Engineer: The target is glutaredoxin from Bacillaceae: MQGKEVIVYVSDNCKECDRVKEYLELLGADYKLKNVTEERNFLKELQTRHIYATPATIINGEVILGFQKQKIENELYDLSIK

The starting antibody Fv, numbered sequentially along each chain, is: VH: QVQLQESGPGLVKPSETLSLTCTVSGGSISNDDYIWGWIRQPPGKGLEWIGSIFDDGLTSYNPSLKSRVTISVDTSKNQFSLKMNSMTAADTAVYYCARQGLTRLGGLGPYLAPLFDYWGQGTLVTVSS VL: QSALTQPPSVSGAPGQRVAISCTGSSANIGGGVHVHWYQQLPRTAPKLLIYGNSNRPSGVPDRFSGSQSGTSASLVITGLQPEDEADYFCQSDDLRLSAHVFGTGTKVTVL

Predicted starting complex, target first:
Amino acid sequence: MQGKEVIVYVSDNCKECDRVKEYLELLGADYKLKNVTEERNFLKELQTRHIYATPATIINGEVILGFQKQKIENELYDLSIK
Amino acid sequence: QVQLQESGPGLVKPSETLSLTCTVSGGSISNDDYIWGWIRQPPGKGLEWIGSIFDDGLTSYNPSLKSRVTISVDTSKNQFSLKMNSMTAADTAVYYCARQGLTRLGGLGPYLAPLFDYWGQGTLVTVSS
Amino acid sequence: QSALTQPPSVSGAPGQRVAISCTGSSANIGGGVHVHWYQQLPRTAPKLLIYGNSNRPSGVPDRFSGSQSGTSASLVITGLQPEDEADYFCQSDDLRLSAHVFGTGTKVTVL
Repeated sequence: MQGKEVIVYVSDNCKECDRVKEYLELLGADYKLKNVTEERNFLKELQTRHIYATPATIINGEVILGFQKQKIENELYDLSIK
Repeated sequence: QVQLQESGPGLVKPSETLSLTCTVSGGSISNDDYIWGWIRQPPGKGLEWIGSIFDDGLTSYNPSLKSRVTISVDTSKNQFSLKMNSMTAADTAVYYCARQGLTRLGGLGPYLAPLFDYWGQGTLVTVSS
Repeated sequence: QSALTQPPSVSGAPGQRVAISCTGSSANIGGGVHVHWYQQLPRTAPKLLIYGNSNRPSGVPDRFSGSQSGTSASLVITGLQPEDEADYFCQSDDLRLSAHVFGTGTKVTVL
């Protein structure tokens, strides 16, 4: 968790985006928030990565679309996914 | 009706640079709803995305080709172009330009990933001595 | 892998049903990543046939349908007609590579 880069792309009026933010805060994770509704450049960042939905959580290059609680926890703690 | 047309040499020598241009008519390349792409198809084989360019010059490239590909846009001529360095016989293919439709927009409205909705007719590029 | 896997060929008689699979991975099919399908008639450019897993553009007959489950997608042609003889390619996006990826292509032969 310490030293992991965590970026969350969000949009306005996004309930799943709120769930991702709340879960990361519950786990004590630091993250950068990028709102694609407020800043078109953030939308282009997603599109150049071939991501077309929010929330999009990027943890050390791994992309998690939507609110996927177990995947977020696994990537934060480097757990194997079975 | 949007139309795309490829132009450039049909024959390139090994180790030299391919240069192709796509001319867009019936629509504006400066429309930020669209992305403009290059795709190739070796004879009798499948399709490979080479790269794409936005109206403002931002690019995205296939990682397998990135080191030798440059795509550019000239909005005043309504054109975008492909340069591919260090051509080999394996690069012989039909080269297509295509328009990519963008899904609207921030948030999770009806989500449509970019799709290649208009294609040029293609131009065969042969790499030979 | 930078390509989605499709069978090289399928065939059917007029009026029959054929199905074309498109197999990928969790990075490029499913989990919010959509699949598109293109039809390529002989000596022509590809044409969009199905988008967003299952949607038909205007002008595409309803005998063409698409679906997605797990890390695979399927294109189904019912009521097969001679003009359906073509190559068919799936396409998605690979989130790890940040790339558009195409399937290996399937030739449909009408007997």

Analyst: All structures and outcomes here are computational predictions, not assay measurements.

Engineer: Say we introduce VH P114A + VL S98E + VL H100T. What happens to binding?

Analyst: Predicted binding increases, making this the parent sequence. In CDR-L3, VL E98 keeps serine's backbone hydrogen bond to target H50 and adds a salt bridge to target R49. That charge pairing plausibly outweighs VL T100 losing histidine's hydrogen bond and packing with target H50. VH A114, like proline, rests against target Y52.

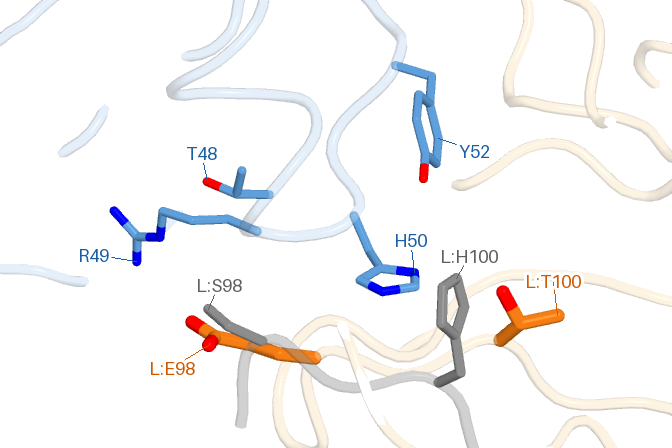
VL S98E + VL H100T by target R49, H50 and Y52, with old side chains gray, new ones orange and target residues blue. The close-ups each come from a single predicted structure, whose polar contacts are dashed; the text goes by what most predictions agree on, which may be fewer bonds.

Engineer: Can you tell me whether VH D32E + VL E98T + VL T100Q damages the interface?

Analyst: Yes, predicted binding suffers badly, and no reliable pose emerges. Threonine cannot replace VL E98's salt bridge to target R49, and the longer VH E32 may disturb CDR-H1's pairing with target R40.

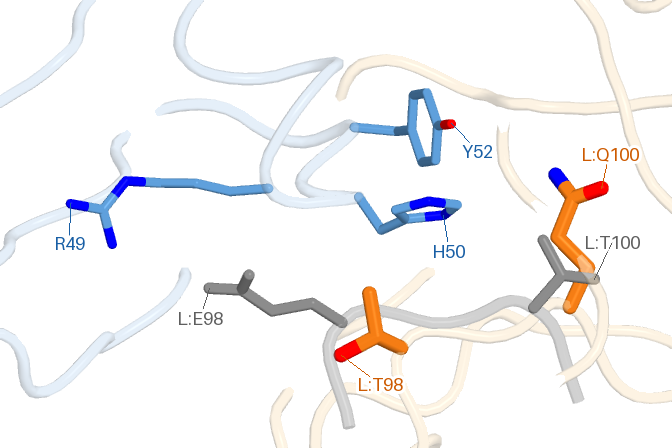
VL E98T + VL T100Q near target R49, H50 and Y52.

Engineer: Does VH I35L + VH D56H + VL G30R compromise binding relative to the parent sequence?

Analyst: Yes, the prediction is weaker. VH H56 gives up CDR-H2 aspartate's salt bridge to target K44, and VH L35 makes no lasting contact. VL R30 hydrogen-bonds to the target V63 backbone but brings positive charge near target K71. Both charge changes could hurt.

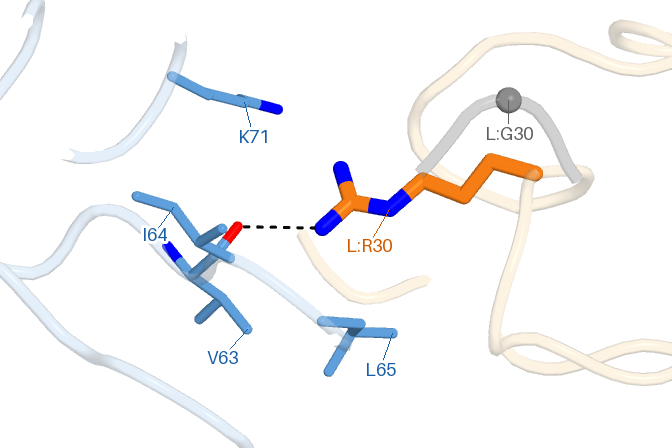
VL G30R near target V63 and K71.

Engineer: Suppose we make VH I35T + VL D93L + VL L95V. How does binding respond?

Analyst: Predicted binding falls sharply, with no dependable pose. Leucine's side chain cannot reproduce VL D93's hydrogen bond to target H50, and the shorter VL V95 may not reach target L65.

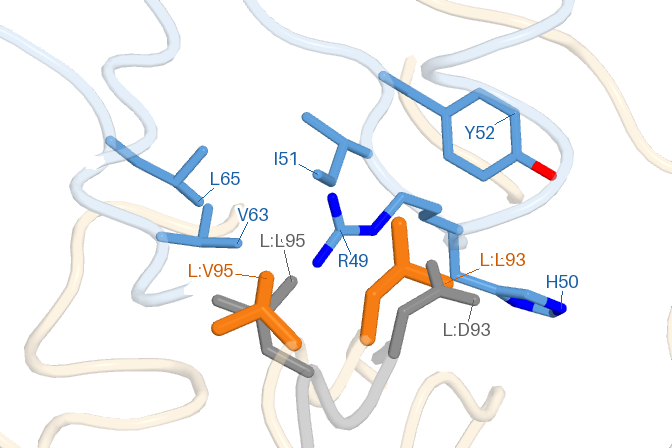
VL D93L + VL L95V near target H50, Y52 and L65.

Engineer: Would VH F54S + VL D93V + VL A99R damage the interface?

Analyst: Yes, predicted binding suffers severely, and the pose is uncertain. Serine removes the VH F54 ring that lies against target Q47 and T48, while VL 93 again loses its hydrogen-bonding group. Either could be costly.

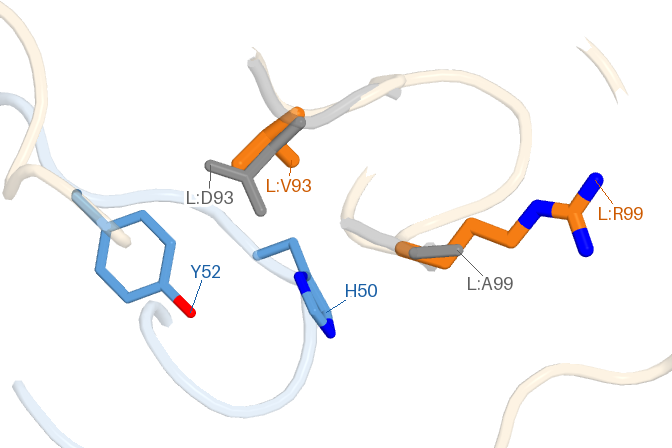
VL D93V + VL A99R, laid onto the earlier pose, near target H50 and Y52.

Engineer: Does VH D32G + VH Y111K + VL A99W compromise binding?

Analyst: Yes, the prediction is far worse and gives no trustworthy pose. Glycine removes VH D32's salt bridge to target R40. VH Y111 and VL A99 only graze the target, but added charge or bulk may fit poorly there.

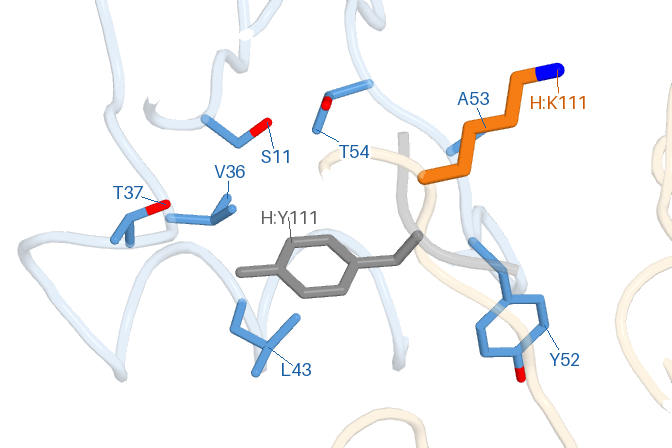
VH Y111K near target S11, T37, Y52 and A53.

Engineer: Say we introduce VH I35N + VH D55T + VL D93E. What happens?

Analyst: Predicted binding increases, and this becomes the parent sequence. VH I35 only brushes target Y52, whereas asparagine's amide hydrogen-bonds to target Q47. VL E93 preserves the hydrogen bond to target H50 and packing with H50 and Y52. VH T55 loses a salt bridge to target K44, apparently an affordable cost in this combination.

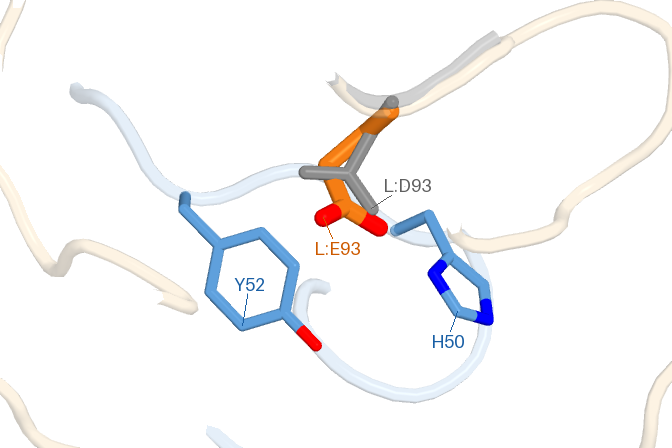
VL D93E beside target H50 and Y52.

Engineer: Can you tell me whether VH F54Y + VH Y111I + VL A99N harms the interface?

Analyst: Yes, binding likely suffers in the model. VH Y54 keeps target Q47 but loses T48, and VH I111 keeps target A53 but loses Y52. VL N99 remains peripheral, and VL E98's salt bridge disappears. Contacts gained elsewhere seemingly fail to compensate.

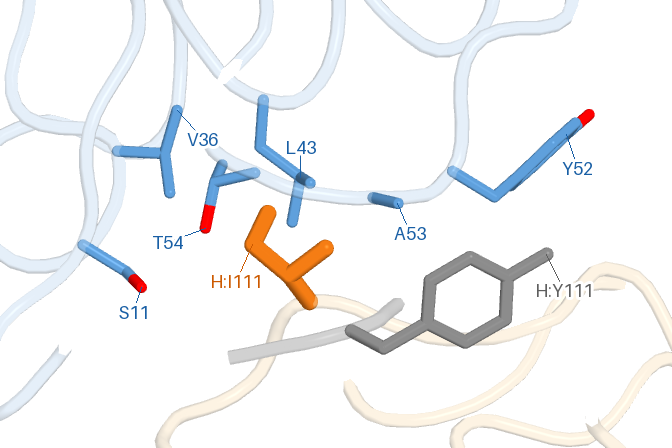
VH Y111I near target Y52 and A53, with the old binder laid onto the new pose.

Engineer: Does VH D32W + VL A99N + VL T100H compromise binding?

Analyst: Yes, predicted binding is much weaker. VH W32 retains the contacts with target R40, while VL N99 and VL H100 gain backbone hydrogen bonds to target H50, and the histidine also engages target Y52. However, VH S60's hydrogen bond to target H50 and VL E98's salt bridge vanish, so the new contacts may displace more valuable ones.

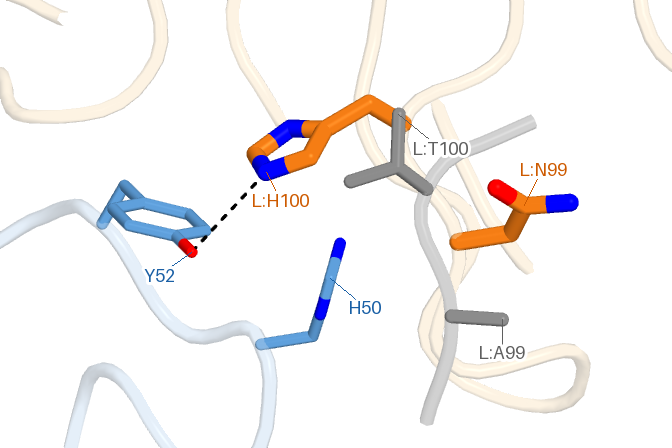
VL A99N + VL T100H beside target H50 and Y52.

Engineer: Suppose we make VH Q100T + VH L112P. What happens to binding?

Analyst: Predicted binding increases greatly, giving a new parent sequence. Both CDR-H3 positions let go of target Y52, and VH P112 forms a backbone hydrogen bond to target Q47. The pose shifts, bringing VH L58 against target K44, VH L105 against target A53 and VH L108 against target D12. Proline may stiffen the loop into a better shape, though neither edit is isolated.

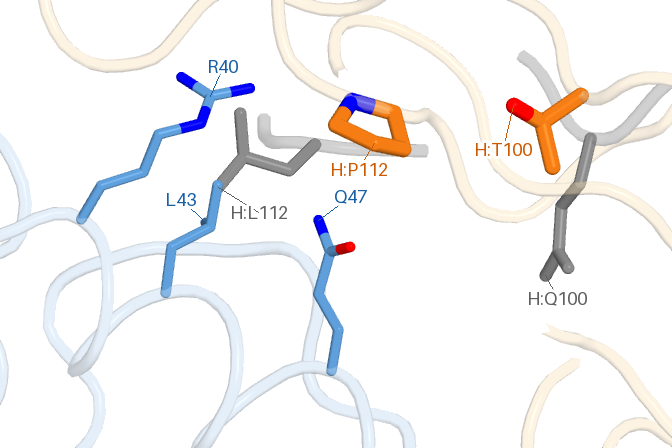
VH Q100T + VH L112P near target R40, L43 and Q47, with the old binder laid onto the new pose.

Engineer: Would VH A114P + VL E93T + VL E98S damage the interface?

Analyst: Yes, predicted binding suffers heavily, leaving no credible pose. Proline at VH 114 and serine at VL 98 both occur in the starting design, which has a pose. That casts suspicion on losing the acids facing target H50 and R49 together.

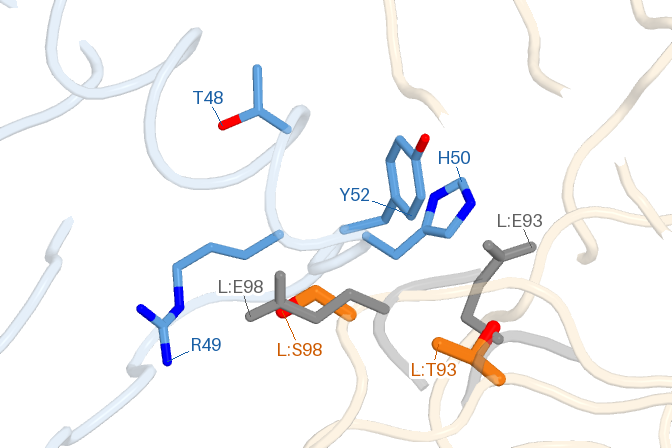
VL E93T + VL E98S near target R49, H50 and Y52.

Engineer: Does VH L105N + VH P112V + VL G32M compromise binding?

Analyst: Yes, by a wide predicted margin. Polar VH N105 loses leucine's packing on target A53, and VH V112 loses the backbone bond to target Q47. VL M32 gains target A53, L65 and G66, but the pose moves and VH L58, L108 and Y111 shed contacts, suggesting CDR-H3 is unseated.

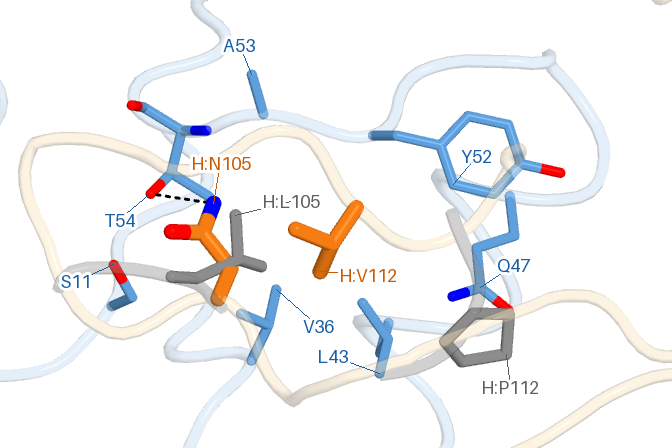
VH L105N + VH P112V near target S11, Q47, Y52 and A53.

Engineer: Say we introduce VH A114M + VL E98D. How does binding respond?

Analyst: Predicted binding decreases steeply. The edited residues' contacts don't explain it: VH M114 still meets target Y52, and VL D98 still pairs with target R49. Elsewhere, VH N35 and VL T100 lose hydrogen bonds and VH Y111 leaves target R40, perhaps because the altered side-chain lengths strain the fit.

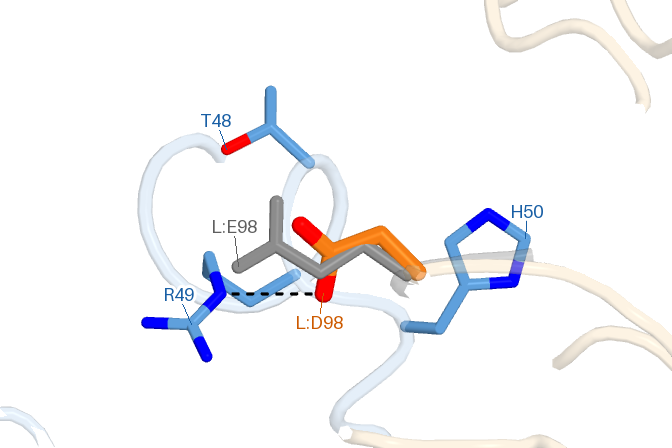
VL E98D beside target T48, R49 and H50.

Engineer: Can you tell me whether VH L58F + VL L95F + VL A99V damages the interface?

Analyst: Yes, predicted binding suffers greatly. VH F58 keeps target T48 but loses K44, while VL F95 still covers target V63 and L65. The pose shifts, perhaps to accommodate the bulk. VL R96 gains a salt bridge to target E62, but VH L108 and Y111 lose target D12 and R40.

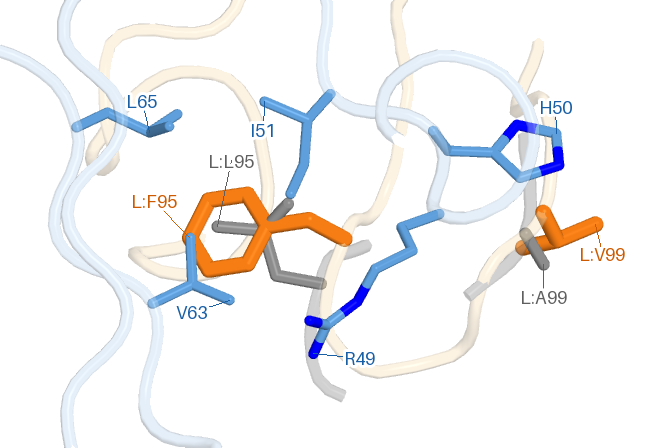
VL L95F + VL A99V near target H50, V63 and L65.

Engineer: Does VH F54E + VH P112M + VL A99N compromise binding?

Analyst: Yes, the prediction is far weaker. VH E54 gains a salt bridge to target R40 but abandons target Q47 and T48. VH M112 trades target Q47 for a backbone bond with target Y52. The pose shifts and VH L58, L108 and Y111 lose packing, which the new charge pair apparently cannot replace.

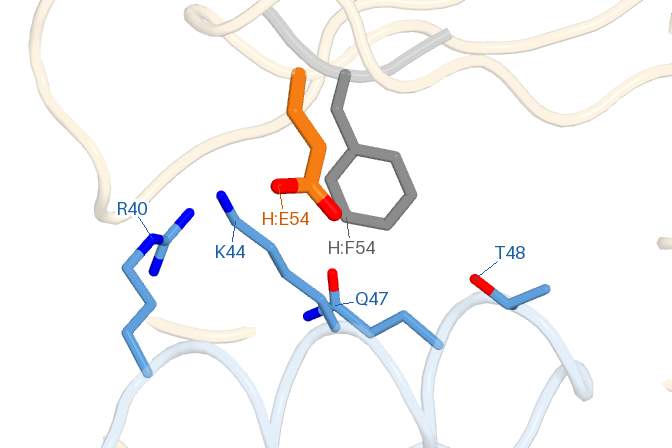
VH F54E near target R40, K44, Q47 and T48.

Engineer: Which design comes out best?

Analyst: The parent sequence carrying VH I35N + D55T + Q100T + L112P + P114A and VL D93E + S98E + H100T. It is predicted to bind far better than the start, with a confident interface: VH: QVQLQESGPGLVKPSETLSLTCTVSGGSISNDDYNWGWIRQPPGKGLEWIGSIFTDGLTSYNPSLKSRVTISVDTSKNQFSLKMNSMTAADTAVYYCARTGLTRLGGLGPYPAALFDYWGQGTLVTVSS VL: QSALTQPPSVSGAPGQRVAISCTGSSANIGGGVHVHWYQQLPRTAPKLLIYGNSNRPSGVPDRFSGSQSGTSASLVITGLQPEDEADYFCQSEDLRLEATVFGTGTKVTVL

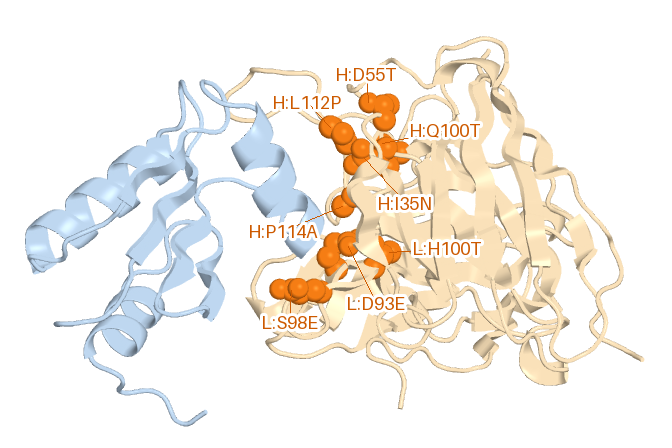
The final complex, with the target pale blue, the binder pale orange and side chains differing from the start as orange spheres.

Engineer: What does this target want from a binder?

Analyst: The predictions favor acids facing its basic residues: VH D32 at target R40, VH D56 at K44 and VL E98 at R49. Target H50 is a hub, taking hydrogen bonds from VL E93 and VH S60 and packing from VH W49. Target Q47 suits the amide of VH N35 and the backbone of VH P112.

They also favor hydrophobic cover: VH F54 and L58 over target K44 and T48, VL L95 on target V63 and L65, VH L105 on target A53, VH Y111 on target R40 and L43, and a small VH A114 by target Y52.

Edits always come in groups, so individual credit is uncertain. Still, the predictions argue against removing the acids at VL 93 and 98, replacing VH F54 or P112, enlarging VL A99, or putting positive charge near target K71.